The target was a bacterial GIY-YIG nuclease family protein.

Target sequence: MRRDRRSLIREFKETPRPAGVYRVHNTKNDRSLVGSSANLPGILNRHRFALENGSHLDKQLQADWNRHGAKAFEFEVLDELDLHDDPGFDPTDDLGVLRRMWTEKLVASGARLYKESFRGL

Starting binder sequence: MRRFSRRERRRLIRRFRRIFLRFARKNPEGKMIVDFRGLRIYWFRLPDGRRDYVIIPFEEEEQ

A model of the two together, with the target as the first chain:
């Protein structure tokens, strides 16, 4: 449709879903869970929900959450990729290499990571 | 499976360059070497202070 000018503006403004690399950081012991996702808000919400309900897959992270409480943890985005330039694009490899680079940087700087940070690497 | 196909490699090298350059701006430390599915990525600093990187096939004998 030629009359999508308004729709295009909304699309540019409203629909970008941030994809990239995130961290769940335990500030009591400086240990982090690092991962990547094509939907950063979604994955961070899932981690928070799982930790709040006692069901997180990383048992050590869950134990630390139970011990130190939610206030000890910071949820943050380390880096983003723009994935909507090409709707046929599969971001799996881009996200994989970006996660690998962030993991390497963090480990090289002395960070300790929860074991689920290495799943699939 | 352990290596990207020739067509995949061509396409991904361009995308990986952009990813690595963005990463380097946030991480101005020296150099980094990362291997991913048969591609080796080096980040380094040029003599004029700019940052750049190279992507080469991991299984040498290079191309």
């Amino acid at each position: 449709m030629r009359r999508d000018r308004r729709s295009l503006i909304r699309e540019f403004k409203e629909t970008p879903r941030p994809a990239g690399v995130y961290r769940v950081h335990n500030t009591k012991n400086d240990r982090s869970l690092v991962g990547s996702s094509a939907n950063l808000p979604g994955i961070l919400n899932r981690h928070r929900f799982a930790l709040e309900n006692g069901s997180h897959l990383d048992k050590q992270l869950q134990a630390d959450w139970n011990r130190h409480g939610a206030k000890a943890f910071e949820f943050e985005v380390l880096d983003e990729l723009d994935l909507h330039d090409d709707p046929g694009f599969d971001p799996t490899d881009d996200l994989g290499v970006l996660r690998r680079m962030w993991t390497e940087k963090l480990v090289a700087s002395g960070a300790r990571l929860y074991k689920e940070s290495f799943r699939g690497l | 499976m352990r290596r990207f196909s020739r067509r995949e490699r061509r396409r991904l090298i361009r995308r990986f360059r952009r990813i690595f350059l963005r990463f380097a701006r946030k991480n101005p430390e020296g150099k980094m070497i990362v291997d991913f599915r048969g591609l080796r990525i080096y980040w380094f600093r040029l003599p004029d202070g700019r940052r750049d990187y190279v992507i080469i096939p991991f299984e040498e004998e290079e191309q």

All structures and binding outcomes described here were predicted by computation, and none was measured in an assay.

## Candidate 1

The first candidate was F16M+N27H+V34I. In the binder's first helix, F16 lay against target D93, D94 and V97. Binder loop residue N27 hydrogen-bonded to target K105, while V34, in the first strand, met target R100 and M101. Predicted affinity rose, and this candidate became the parent sequence. M16 touched only target V97, H27 lay against W102 and K105 without the hydrogen bond, and I34 additionally reached E104. Broader packing may have helped, although no edit could be credited individually.

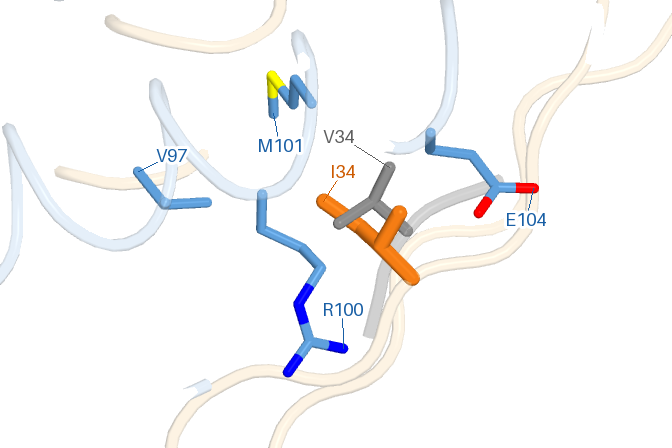
V34I near target V97, R100, M101 and E104, with the old side chain gray, the new one orange and target residues blue. Here and below, any dashes link polar atoms that lie close in one sampled model; a bond that most other predictions lack is treated as absent in the text.

## Candidate 2

In F20G+K31E+R37K, the helical F20 had rested on target M101. Of the binder's two edited loop residues, K31 had no steady contact and R37 formed a salt bridge with target D93. The candidate came out far behind in the prediction, with no reliable binding geometry. Glycine removes the side chain and destabilizes helices, making F20G a plausible cause.

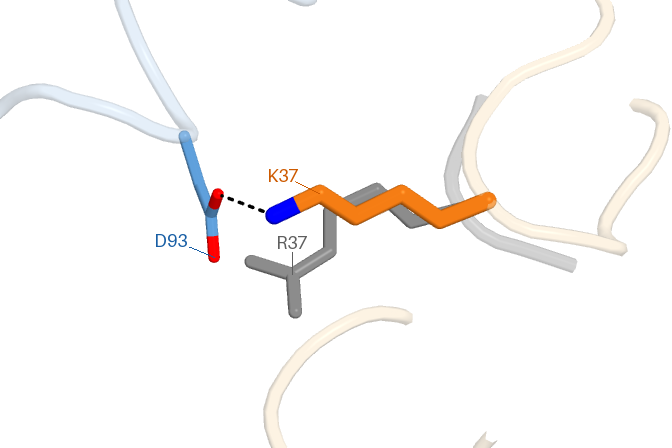
R37K beside target D93.

## Candidate 3

Next came R15K+R22F+I34L. From the binder's helix, R15 touched target F89, hydrogen-bonded to the D90 backbone and paired with D94, while R22 engaged target D79, L81 and the E80 backbone. Binder I34 met target R100, M101 and E104. By the model, this candidate was far less likely to bind, and its placement was uncertain. Phenylalanine cannot supply arginine's salt bridge or hydrogen bond, which may have contributed.

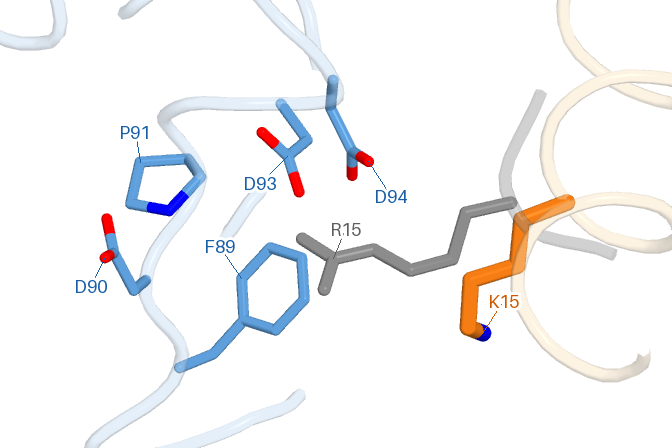
R15K, overlaid on the parent's pose, with target F89, D90, P91, D93 and D94.

## Candidate 4

H27I+F36W+I41W altered the binder's loop and first two strands. H27 had contacted target W102 and K105, F36 had covered D93, G96 and V97, and I41 had only grazed M101. The modelled interface deteriorated sharply, leaving no dependable arrangement. The bulky tryptophans may not have fitted, particularly where F36 had lain close to the target helix at G96.

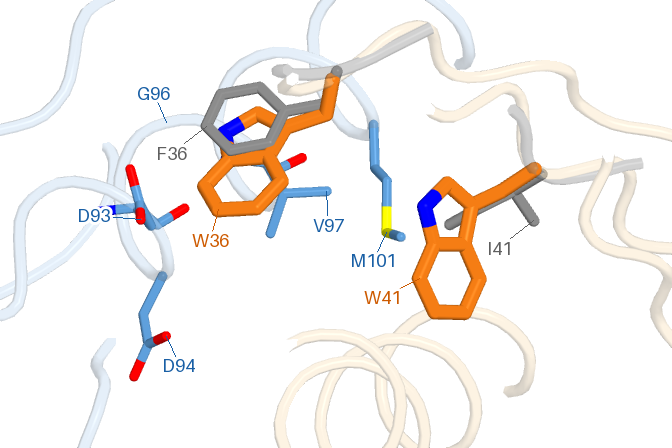
F36W+I41W, overlaid on the parent's pose, with target D93, D94, G96, V97 and M101.

## Candidate 5

The single edit I41L exchanged isomers in the binder's second strand, where isoleucine had made marginal contact with target M101. It was predicted to strengthen binding greatly and was carried into the parent sequence. Leucine touched M101 just as lightly, so the contacts did not explain the gain.

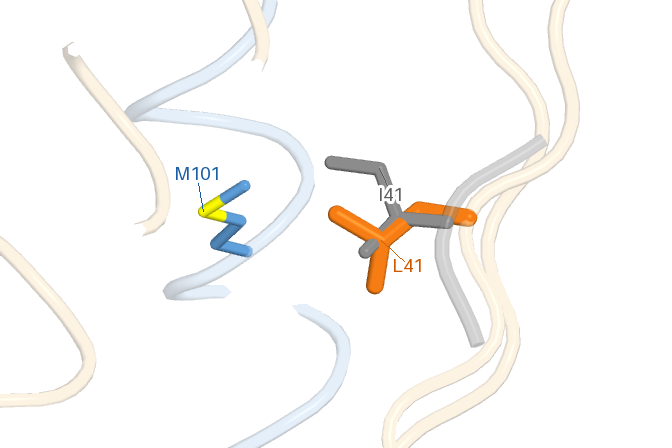
I41L beside target M101.

## Candidate 6

F20G was then tested alone, removing the binder ring that lay against target M101. Predicted affinity fell steeply, and the model could not place the binder with confidence. Lost hydrophobic contact, a less stable helix or both were likely responsible. This edit could by itself have accounted for the result of candidate 2.

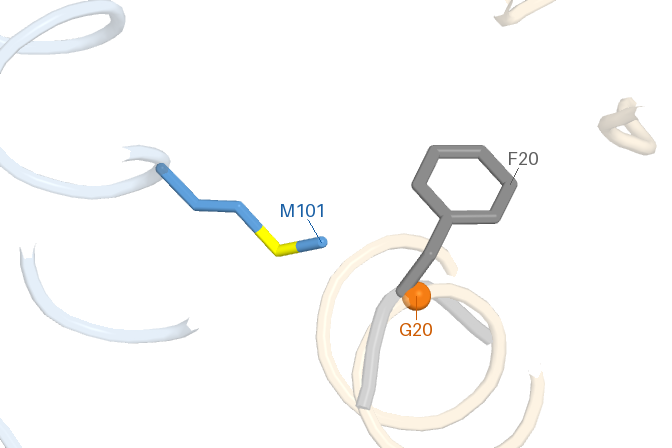
F20G beside target M101.

## Candidate 7

L12M+K26A+L41K changed the binder's helical L12, which touched target D93, its helical K26, which paired with target D79, and L41, at the fringe of target M101. The candidate finished well behind the parent sequence in the prediction and had no convincing docked position. Removing a salt bridge and putting a charge at a hydrophobic position were both plausible costs.

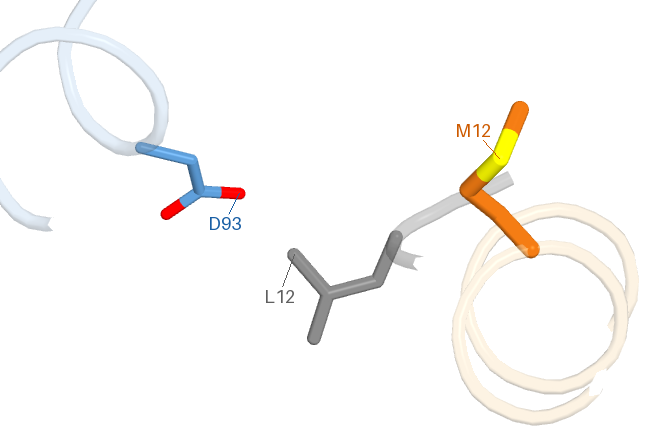
L12M, overlaid on the parent's pose, with target D93.

## Candidate 8

I19L concerned a binder helix residue nestled among target L81, D94, V97 and L98. The edit was predicted to weaken binding severely, and no trustworthy complex emerged. Since leucine matches isoleucine in size and hydrophobicity, the site appeared sensitive to where the side chain branched.

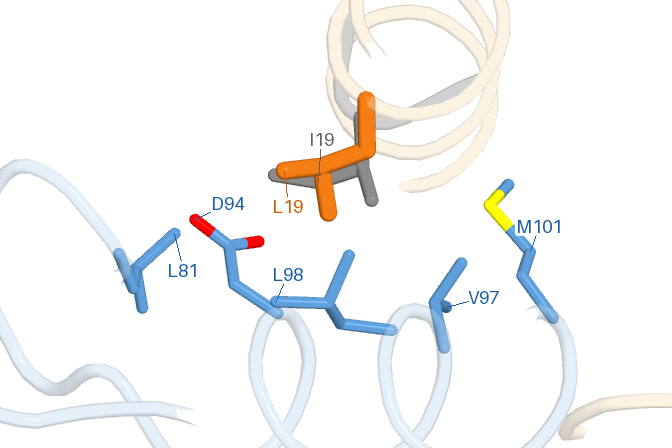
I19L among target L81, D94, V97, L98 and M101.

## Candidate 9

In R15V+F20M+R37K, the outgoing binder residues were R15, which engaged target F89, D90 and D94, F20, which rested on M101, and R37, which paired with D93. The modelled interface improved, and all three edits entered the parent sequence.

V15 lay against target D93 and D94, M20 preserved the M101 contact, and K37 kept the salt bridge. Elsewhere, binder R11 gained a salt bridge to target D93 and binder F23 reached target L98, although binder E8 came near the like-charged D93. The smaller valine may have let the helix settle more favorably, but this candidate did not separate the edits.

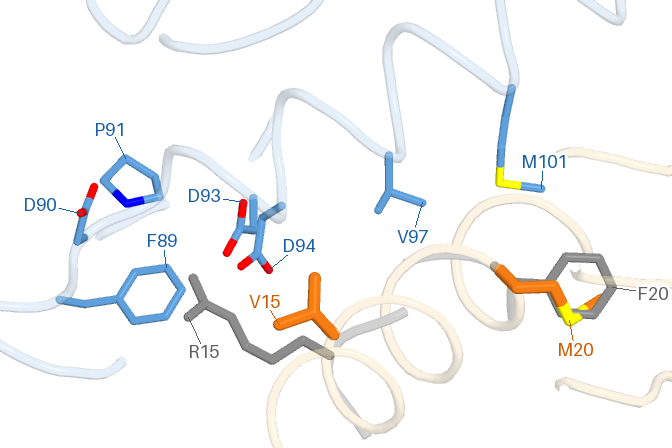
R15V+F20M with target F89, D90, P91, D93, D94, V97 and M101.

## Candidate 10

R18V+I19V+M20A shortened consecutive side chains on the binder's helix. R18 had formed a salt bridge with target D94, I19 had met L81, D94, V97 and L98, and M20 had touched M101. The model judged this candidate much less likely to bind and left its position unresolved. Losing a charge pair together with hydrophobic bulk probably left too little to anchor the helix.

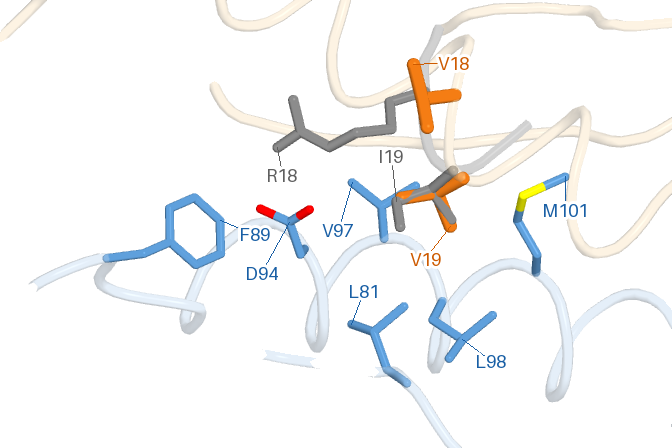
R18V+I19V, overlaid on the parent's pose, with target L81, F89, D94, V97, L98 and M101.

## Candidate 11

V15S put a small polar residue where the binder's valine had lain against target D93 and D94. Predicted affinity dropped substantially. This happened although serine hydrogen-bonded to D94 and the unfavorable approach of binder E8 to target D93 disappeared. Valine's nonpolar packing was apparently worth more than those gains.

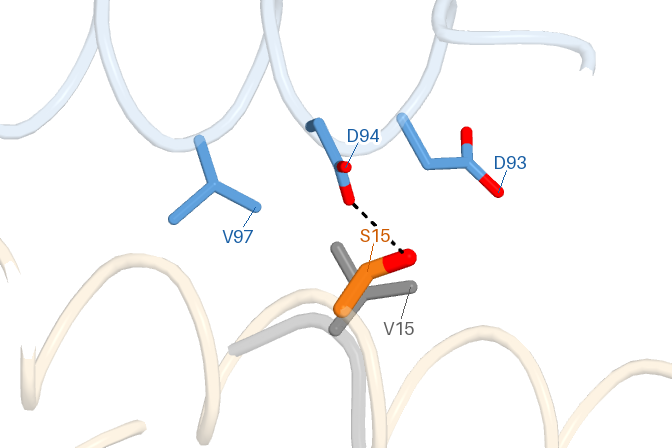
V15S near target D93, D94 and V97.

## Candidate 12

I19L was tried again in the newer parent sequence, where isoleucine still contacted target L81, D94, V97 and L98. The candidate came out behind in the prediction, though by less than before. Leucine gave up target L81 and reached M101. Binder F36 gained target R100, but binder M20 lost M101 and binder M32 lost E104 and K105. The altered branching seemed to disturb neighboring packing as well.

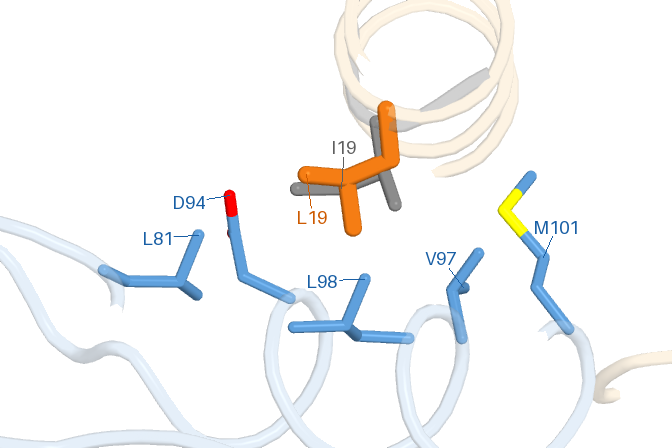
I19L with target L81, D94, V97, L98 and M101.

## Candidate 13

V15R restored the binder's original arginine in place of the valine touching target D93 and D94. The reversal was predicted to weaken binding markedly. Arginine recovered its contacts with target F89, D90 and D94, including the salt bridge, while binder M32 lost target K105 and binder E8 moved away from target D93. Taken with V15S, this suggested that compact nonpolar packing suited the position better than polar bonding, despite the acidic surroundings.

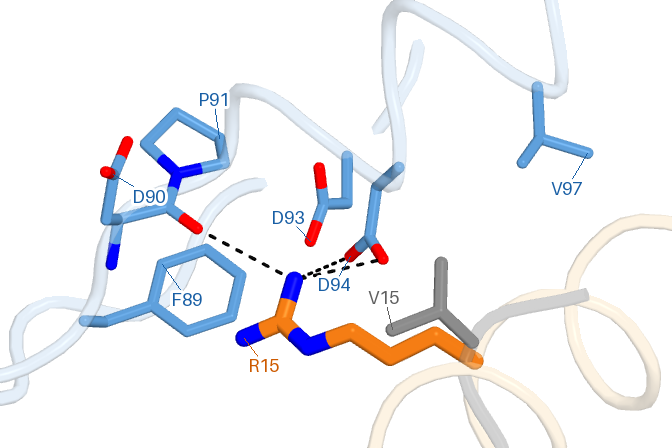
V15R with target F89, D90, P91, D93, D94 and V97.

## Candidate 14

V15R+I19T+I34V replaced binder V15, beside target D93 and D94, binder I19, against L81, D94, V97 and L98, and binder I34, against R100, M101 and E104. Predicted affinity fell far below that of the parent sequence, and no credible pose was found. V15R had already been costly alone, and threonine probably added to the cost by bringing a hydroxyl into a largely hydrophobic site.

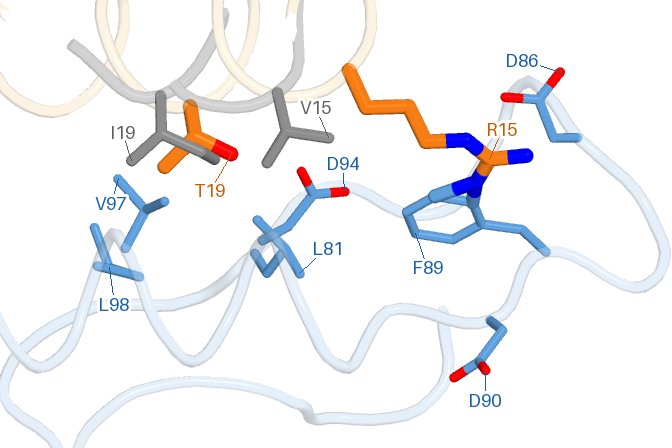
V15R+I19T with target L81, D86, F89, D90, D94, V97 and L98.

## Candidate 15

I19L+M20G+I33T affected the binder's I19 contact with target L81, D94, V97 and L98, its M20 contact with M101, and its first-strand I33, which brushed R100 and E104. The modelled interface deteriorated greatly. L19 met target D94, V97 and M101 but missed L81 and L98, while G20 scarcely reached M101 and T33 only skimmed E104. The thinner hydrophobic contact was consistent with the earlier leucine and glycine results.

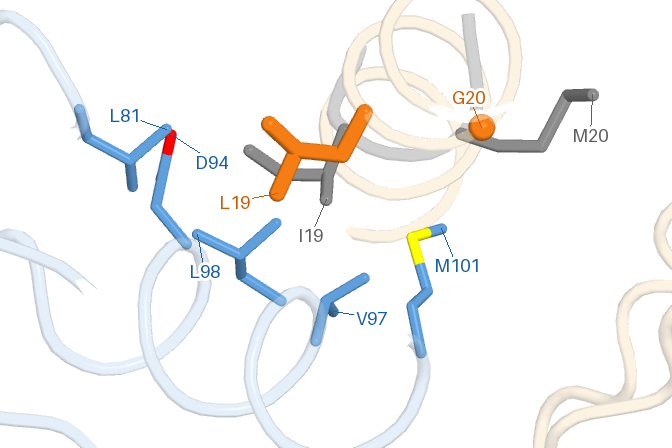
I19L+M20G with target L81, D94, V97, L98 and M101.

## Candidate 16

R11E+L12R+F36L changed binder residues gathered around target D93. R11 had formed a salt bridge with it, L12 had leaned on it, and F36 had covered it along with G96 and V97. The candidate was much less likely to bind, by the model, and adopted a different pose. E11 grazed target V97, R12 paired with D79 and touched M101, and L36 met L81 and L98. Reversing a charge opposite D93 may have helped dislodge the original arrangement.

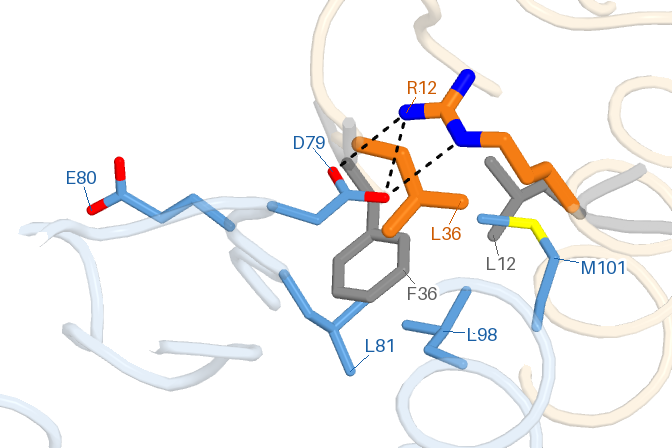
F36L+L12R with target D79, E80, L81, L98 and M101, the old binder being overlaid on the new pose.

## What the predictions favored

The best design was candidate 9, carrying R15V+F16M+F20M+N27H+V34I+R37K+I41L. It came out far ahead of the starting binder in the prediction, and its interface was modelled with confidence.

Final binder sequence: MRRFSRRERRRLIRVMRRIMLRFARKHPEGKMIIDFKGLRLYWFRLPDGRRDYVIIPFEEEEQ

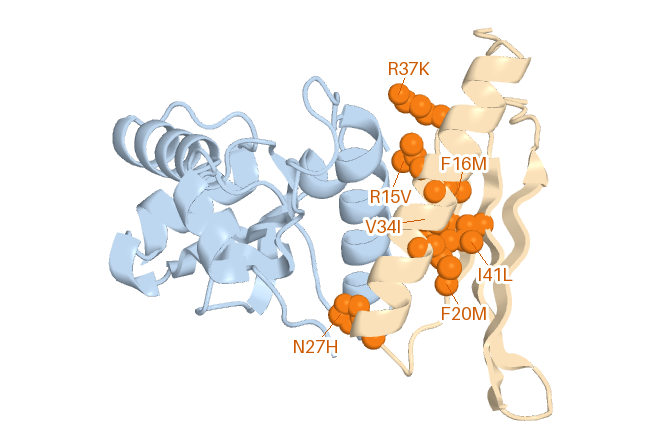
The final complex, with the target pale blue, the binder pale orange and side chains differing from the start shown as orange spheres.

The predictions favored hydrophobic coverage of target L81, V97, L98, M101 and W102. Single edits supported isoleucine at binder position 19, a substantial nonpolar side chain at 20, valine at 15 and leucine at 41, the last for unexplained reasons. Binder F23, H27, M32, I34, F36 and W43 completed the packing along the target's helical surface, though none was tested alone.

Around this center, the favored design met the target's acidic residues with positive charges: binder R11 and K37 at D93, R18 at D94, and R22 and K26 at D79. Their individual worth remained uncertain, and an extra salt bridge from position 15 did not pay. The predictions argued against glycine at binder position 20, leucine at 19, and serine or arginine at 15. More tentatively, since the evidence came from combined edits, they disfavored stripping those positive charges, shrinking I19, adding tryptophans at 36 and 41, or placing lysine at 41.